The target is a DUF5615 family PIN-like protein from Rubrivirga.

Target sequence: MHVLLDENVDRKLKRSFDPQHEVVTVREHGWSGKKNGDLLRSAEAEFDVMVTLDKSMQHQQNLPAYDLAVVLITARSNKRSAIEPAMPNVNRVLLTVEPGRLYVIAA

Starting nanobody, numbered sequentially along the chain: DVQLVESGGGLVQPGGSLRLSCAASGDIPRIYSMGWYRQAPGKQRELVATITNRGTINYADSVKGRFTISRDNAKNTVYLQMNSLRPEDTAVYYCNAFIETRDGIVYAYWGQGTLVTVSS

All structures and outcomes here are computed, and no measurement of affinity backs any of them.

The first trial is V106->I, in the nanobody's CDR3, and it is predicted to be neutral. The valine forms backbone hydrogen bonds with L102 and V104 on a target strand and rests its side chain against the target's Y103. Isoleucine keeps all this and also reaches the target's R101. Nearby, binder G104 gains a backbone hydrogen bond to R101, while binder N96 loses its packing against target R92. The starting design remains the running best.

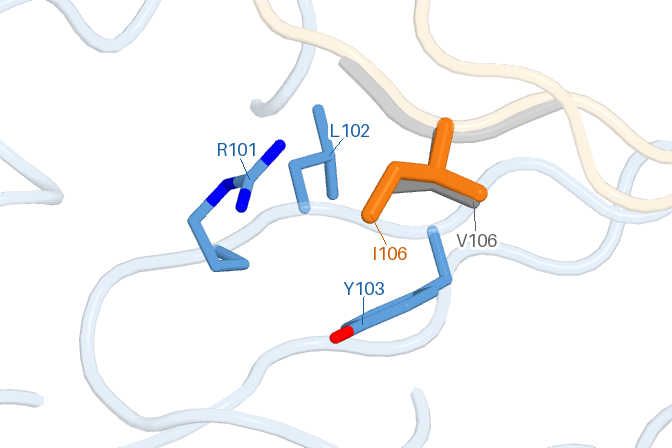
V106->I beside target R101, L102 and Y103, with the old side chain in gray, the new one in orange and target residues in blue. In every panel, a dashed line is a polar contact in that particular model; the discussion ignores those that don't recur across predictions.

Next comes S33->Y in CDR1, which underperforms in silico. The serine only grazes R92 on a target helix, and with tyrosine in its place the complex cannot be modelled reliably. There may be too little room for a ring here. Serine stays.

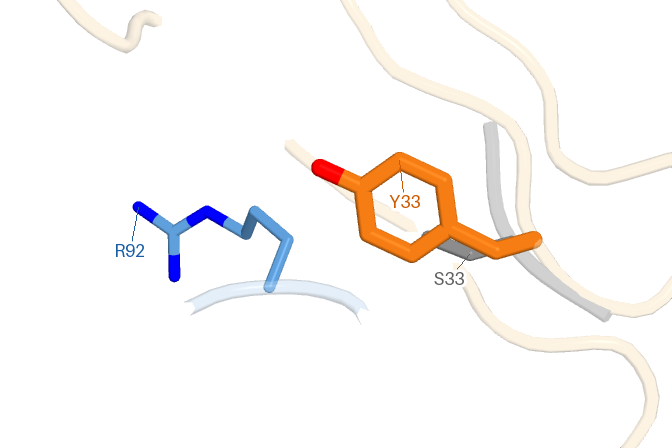
S33->Y with target R92.

With Y32->H, also in CDR1, the modelled interface improves. The tyrosine hydrogen-bonds to the target's E98 and R101 and lies against its E98 and Y103. The smaller histidine merely brushes E98 and Y103, and binder I105 loses contact with target V104. These losses do not explain the gain, though they suggest that the tyrosine's hydrogen bonds are dispensable. The H32 design becomes the running best.

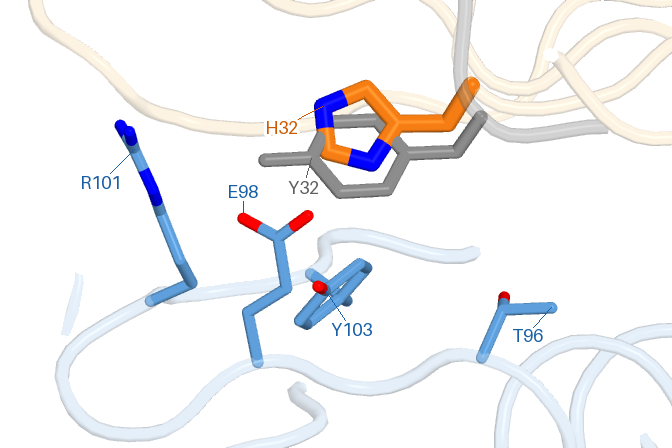
Y32->H among target T96, E98, R101 and Y103.

Y107->R in CDR3 has a strongly negative predicted effect. The tyrosine ring covers V104 on the target strand, whereas the arginine variant finds no dependable binding position. A flexible, charged side chain is probably a poor cover for a hydrophobic valine, and the mutation is dropped.

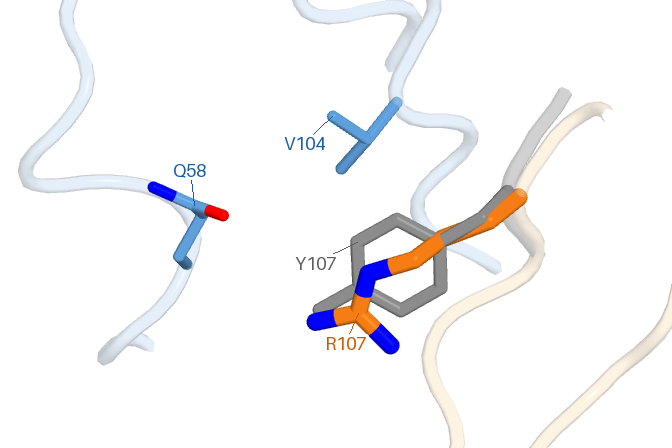
Y107->R near target Q58 and V104.

At the same position, Y107->W leaves the modelled interaction about as strong as before. Tryptophan sits against target V104 just as tyrosine does, although binder Y37 loses its contact with target R92. Taken with the arginine result, this suggests that the site favors an aromatic face and accepts either size. The running best keeps its tyrosine.

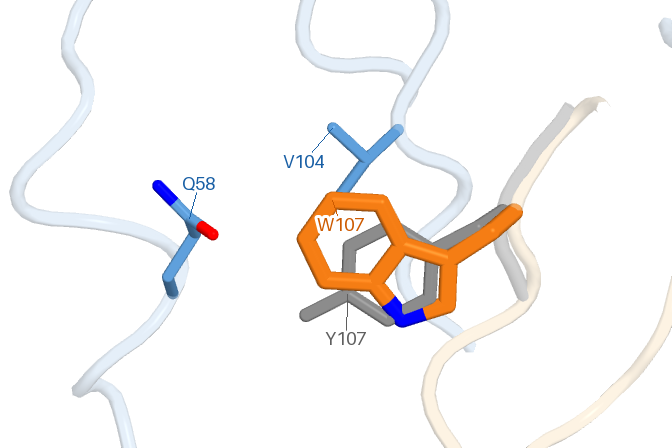
Y107->W near target Q58 and V104.

The next trial, I105->L in CDR3, is predicted to be highly deleterious. The binder's isoleucine nestles against the target's L102, and with leucine the placement of the nanobody becomes uncertain. The two side chains are equal in size and similarly hydrophobic, so shape is the likely issue. Isoleucine branches next to the backbone, which favors an extended strand and may help it fit here. It is retained.

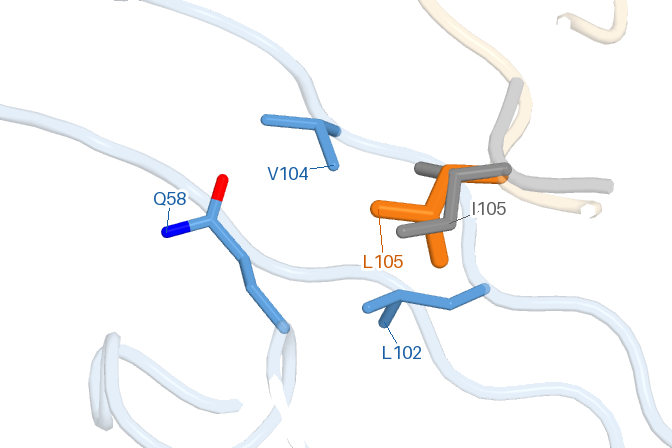
I105->L with target Q58, L102 and V104.

V106->E makes the modelled interaction much weaker. Where the valine pairs with the backbone of target L102 and V104 and leans on Y103, the glutamate variant yields no trustworthy complex. The target's positive R101 is close, but that evidently isn't enough. Since isoleucine is tolerated, the position seems to need a branched, nonpolar side chain against the Y103 ring. The running best is unchanged.

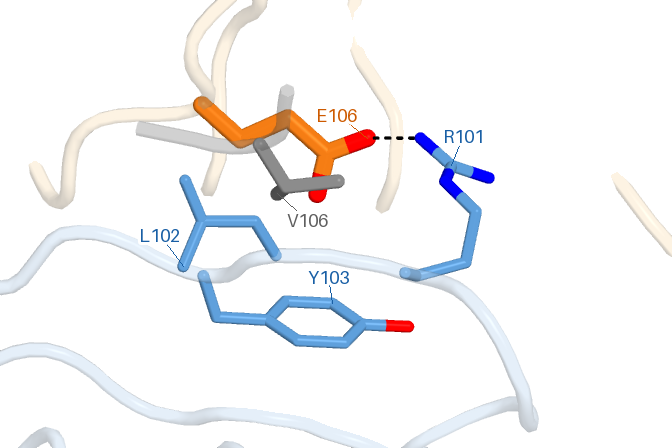
V106->E beside target R101, L102 and Y103.

With N96->R, at the base of CDR3, the modelled interface deteriorates sharply. The asparagine lies against the target's R92 and hydrogen-bonds to it, and no reliable arrangement emerges once it is replaced. Arginine would put a long, positive side chain beside another, so crowding and repulsion are both plausible causes. Asparagine stays.

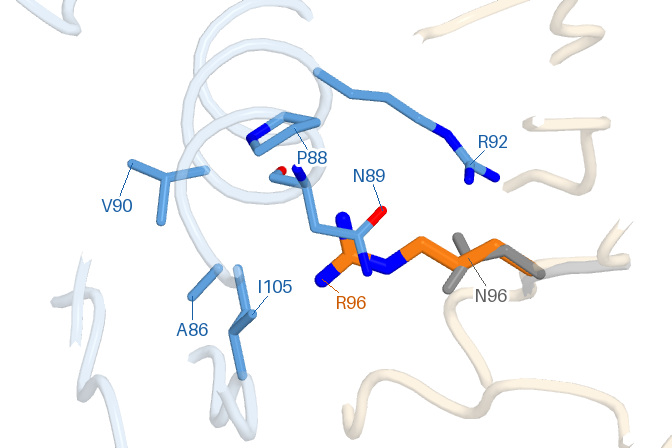
N96->R, laid onto the earlier design's pose, with target residues including P88, N89, R92 and I105.

The combination S33->D + T56->S + V106->I + Y107->W outperforms the running best in silico. In the H32 design, binder S33 hydrogen-bonds to target R92; the aspartate makes a hydrogen bond involving backbone instead, and brings a negative charge near that arginine. Position 56 in CDR2 has no lasting target contact with either side chain. I106 keeps the strand pairing and adds contact with target R101, while W107 still covers target V104. Binder R30 loses its salt bridge to target E98, and binder Y37 no longer lies against R92.

V106->I and Y107->W were each neutral alone and the other two mutations have not been isolated, so no single one can take the credit. All four pass into the new running best.

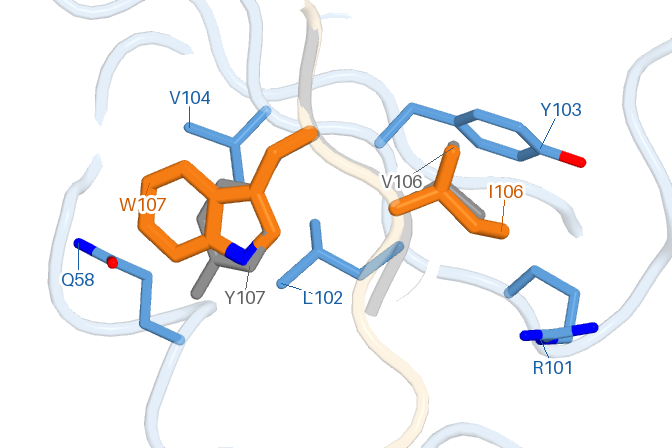
The V106->I and Y107->W mutations along target Q58, R101, L102, Y103 and V104.

A108->D in CDR3 is predicted to be beneficial. The alanine makes a backbone hydrogen bond with target V104 and touches the target's I105. Aspartate preserves these contacts and adds hydrogen bonds to the target's N89 and to the backbone of its A106, while binder D33 gives up its bond to R92. A short carboxylate seems well placed to tie the target's helix and strand to the same point on the binder. D108 joins the running best.

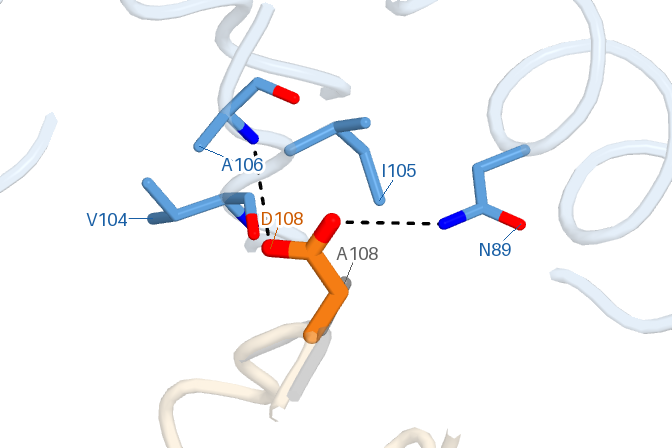
A108->D with target N89, V104, I105 and A106.

For T52->N in CDR2, the predicted effect is negligible. The threonine has no consistent target contact in the running best, and asparagine only skims the target's T96. Binder F98 also loses touch with target I105. Position 52 appears to be at the margin of the interface, and the threonine is kept.

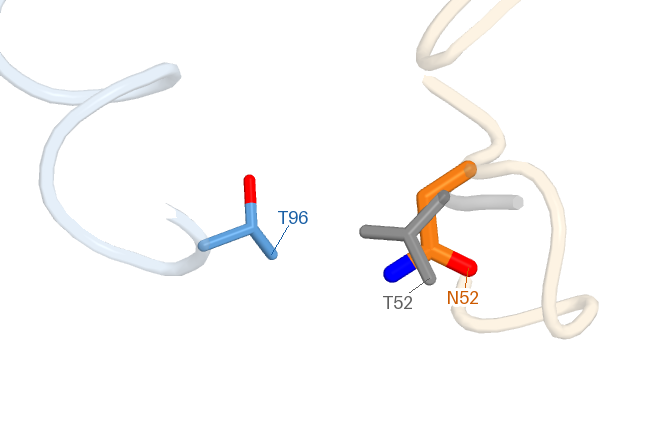
T52->N near target T96.

E100->Y in CDR3 underperforms by a wide margin in silico. The glutamate forms a salt bridge with the target's R101. Tyrosine lies against that arginine and hydrogen-bonds to target E98, and binder W107 picks up a contact with target Q58. The new contacts apparently cannot replace the charge pair, so E100 remains.

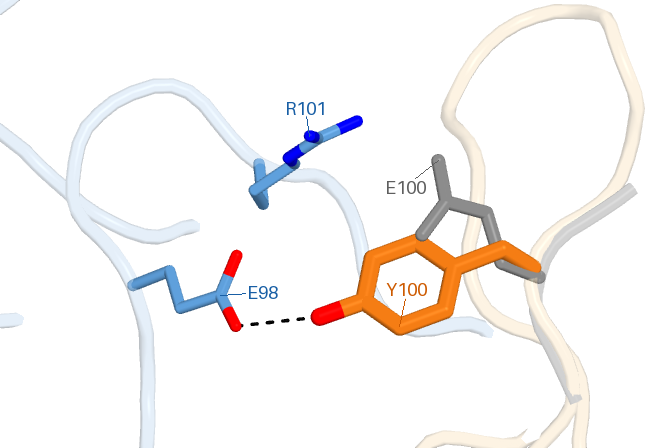
E100->Y with target E98 and R101.

The trial of A97->G in CDR3 comes out neutral in the prediction. Alanine and glycine alike make only glancing contact with target R92, so the methyl group seems to contribute little. The running best stays as it is.

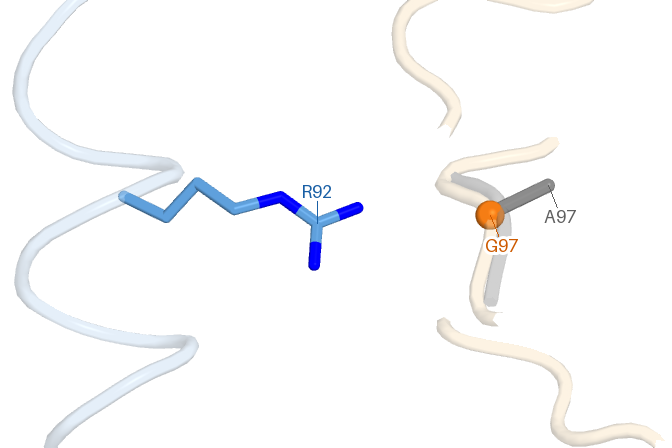
A97->G near target R92.

Under D33->H + F98->L + G104->Y + I106->T, the modelled interface deteriorates severely. In the running best, D33 lightly touches target R92 and T96, and F98 is set among the target's N89, R92, V93 and I105. Binder G104 makes a backbone hydrogen bond to target R101, and I106 rests on R101 and Y103. The variant has no well-defined binding position. Losing hydrophobic surface at both 98 and 106 could be responsible, but the four mutations cannot be separated here. None is kept.

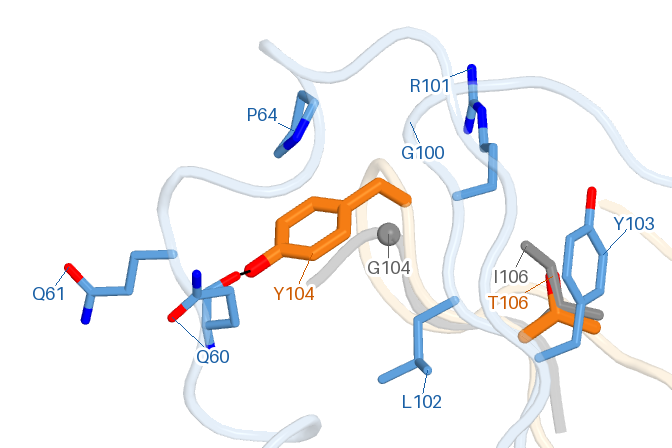
The I106->T and G104->Y mutations, with target residues including R101, L102 and Y103.

D33->E + G35->A + F98->I + G104->Q also has a large negative predicted effect. The longer E33 reaches target R92, packing against it and forming a salt bridge. A35 in CDR1 grazes R92 as the glycine did, and Q104 retains the backbone bond to target R101. I98, however, only brushes the target's N89, R92, V93 and I105, where phenylalanine fitted closely. That loosening is the most visible suspect, though it is not isolated. The new salt bridge does not rescue the set, which is discarded.

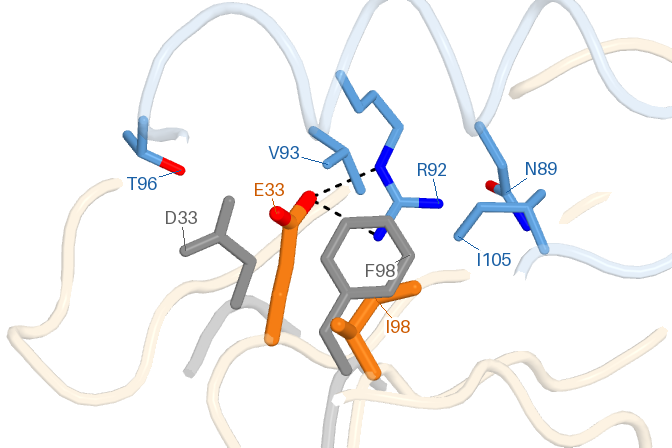
The F98->I and D33->E mutations against target N89, R92, V93, T96 and I105.

With R30->D + F98->Y + I105->T + D108->E, the modelled interaction gets far weaker, and the complex is too uncertain to show new contacts. In the running best, CDR1's R30 again has its salt bridge to target E98, despite sitting near the positive R101; aspartate would face E98 with a like charge. The other mutations add a hydroxyl to the closely fitted F98, make the residue against target L102 more polar, and lengthen the side chain that bonds to target N89 and A106. Any of these could matter, and all are dropped.

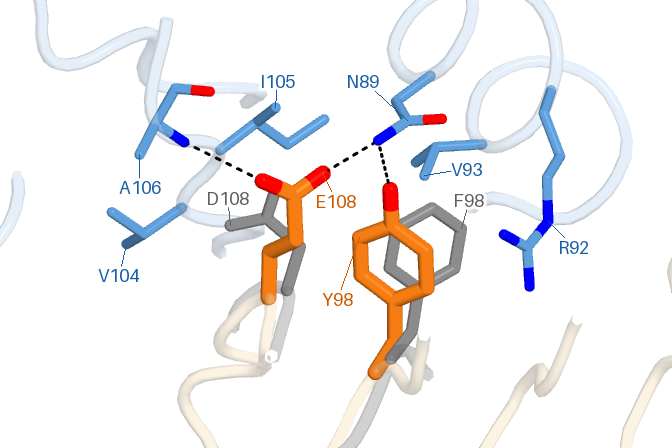
The D108->E and F98->Y mutations with target N89, R92, V93, V104, I105 and A106.

D103->N in CDR3 is predicted to make no real difference. Neither side chain holds a contact with the target, which probably explains why removing the charge has so little effect. The running best keeps D103.

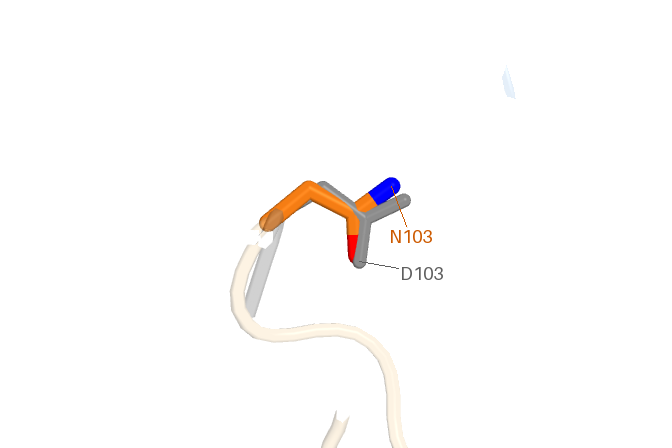
D103->N, with no target residue close enough to be drawn.

R30->K + G35->S + G104->S + I106->R is predicted to be strongly deleterious, and the variant settles into no convincing complex. Lysine keeps the charge that R30 offers target E98. The serines add side chains where glycines skim target R92 and bond to target R101. Arginine at 106 replaces nonpolar contact with the target's R101 and Y103 by a positive charge beside R101. That makes it a plausible culprit, in line with V106->E, but this trial cannot single it out. The running best stands.

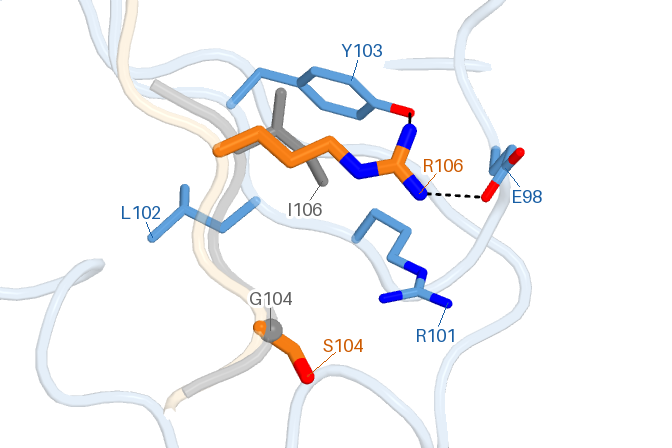
The I106->R and G104->S mutations near target E98, R101, L102 and Y103.

On its own, F98->L underperforms in silico. Phenylalanine spans the target's N89, R92, V93 and I105, while leucine holds on to V93 alone. The broad ring seems necessary to fill the space between helix and strand. The drop is smaller than for the earlier combination containing F98->L, which suggests that the other mutations there added to the loss. Phenylalanine stays.

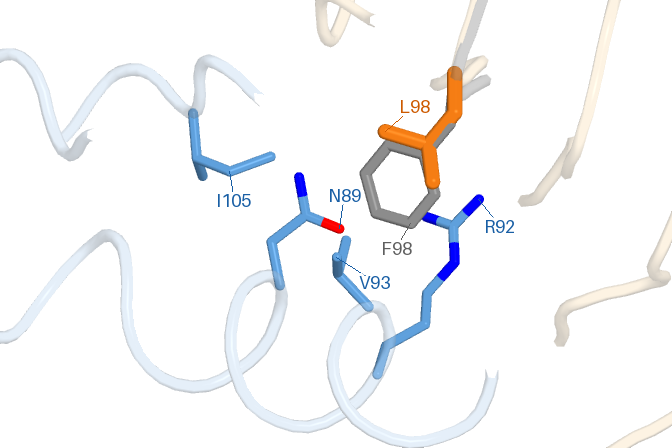
F98->L among target N89, R92, V93 and I105.

The best design overall carries Y32->H + S33->D + T56->S + V106->I + Y107->W + A108->D. It far outperforms the starting nanobody in silico, and its interface is predicted with confidence.

Final sequence: DVQLVESGGGLVQPGGSLRLSCAASGDIPRIHDMGWYRQAPGKQRELVATITNRGSINYADSVKGRFTISRDNAKNTVYLQMNSLRPEDTAVYYCNAFIETRDGIIWDYWGQGTLVTVSS

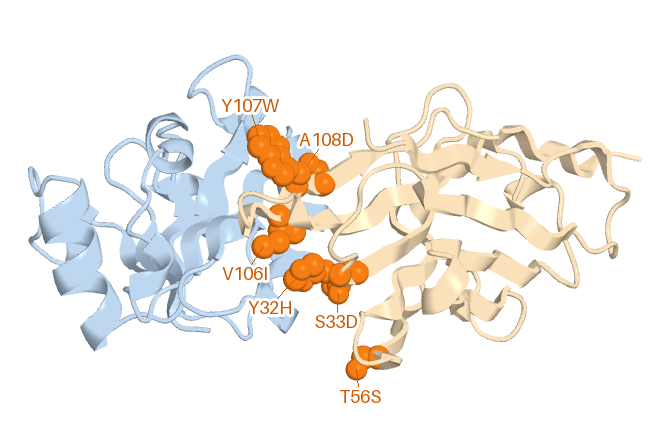
The whole final complex, with the target in pale blue, the binder in pale orange and the side chains that differ from the start as orange spheres.

For this target, the predictions favor a CDR3 that runs alongside the exposed strand, with binder positions 106 and 108 hydrogen-bonding to the backbone of target L102 and V104. The side chains on this stretch do best as isoleucine at 105 against target L102, valine or isoleucine at 106 against target Y103, and tyrosine or tryptophan at 107 over target V104. At 108, aspartate is favored, reaching the target's N89 and the backbone of A106.

Against the target helix, the models favor phenylalanine at binder 98 and the compact, polar N96 beside target R92, supported by binder Y37 at N89 and binder T50 at R92. They also favor an acid at binder 100 to pair with target R101. Binder R30 pairs with target E98 in the final model, though its contribution is never tested alone. At binder 32, histidine is preferred to tyrosine for reasons the contacts leave open, while the conservative changes tried at 52, 97 and 103 matter little.

The predictions argue against tyrosine at binder 33 or 100, arginine at 96 or 107, a charged residue at 106, and leucine at 98 or 105. Even a swap between similar hydrophobic side chains can be costly here, and extra contacts do not necessarily make up for a lost salt bridge or a looser fit.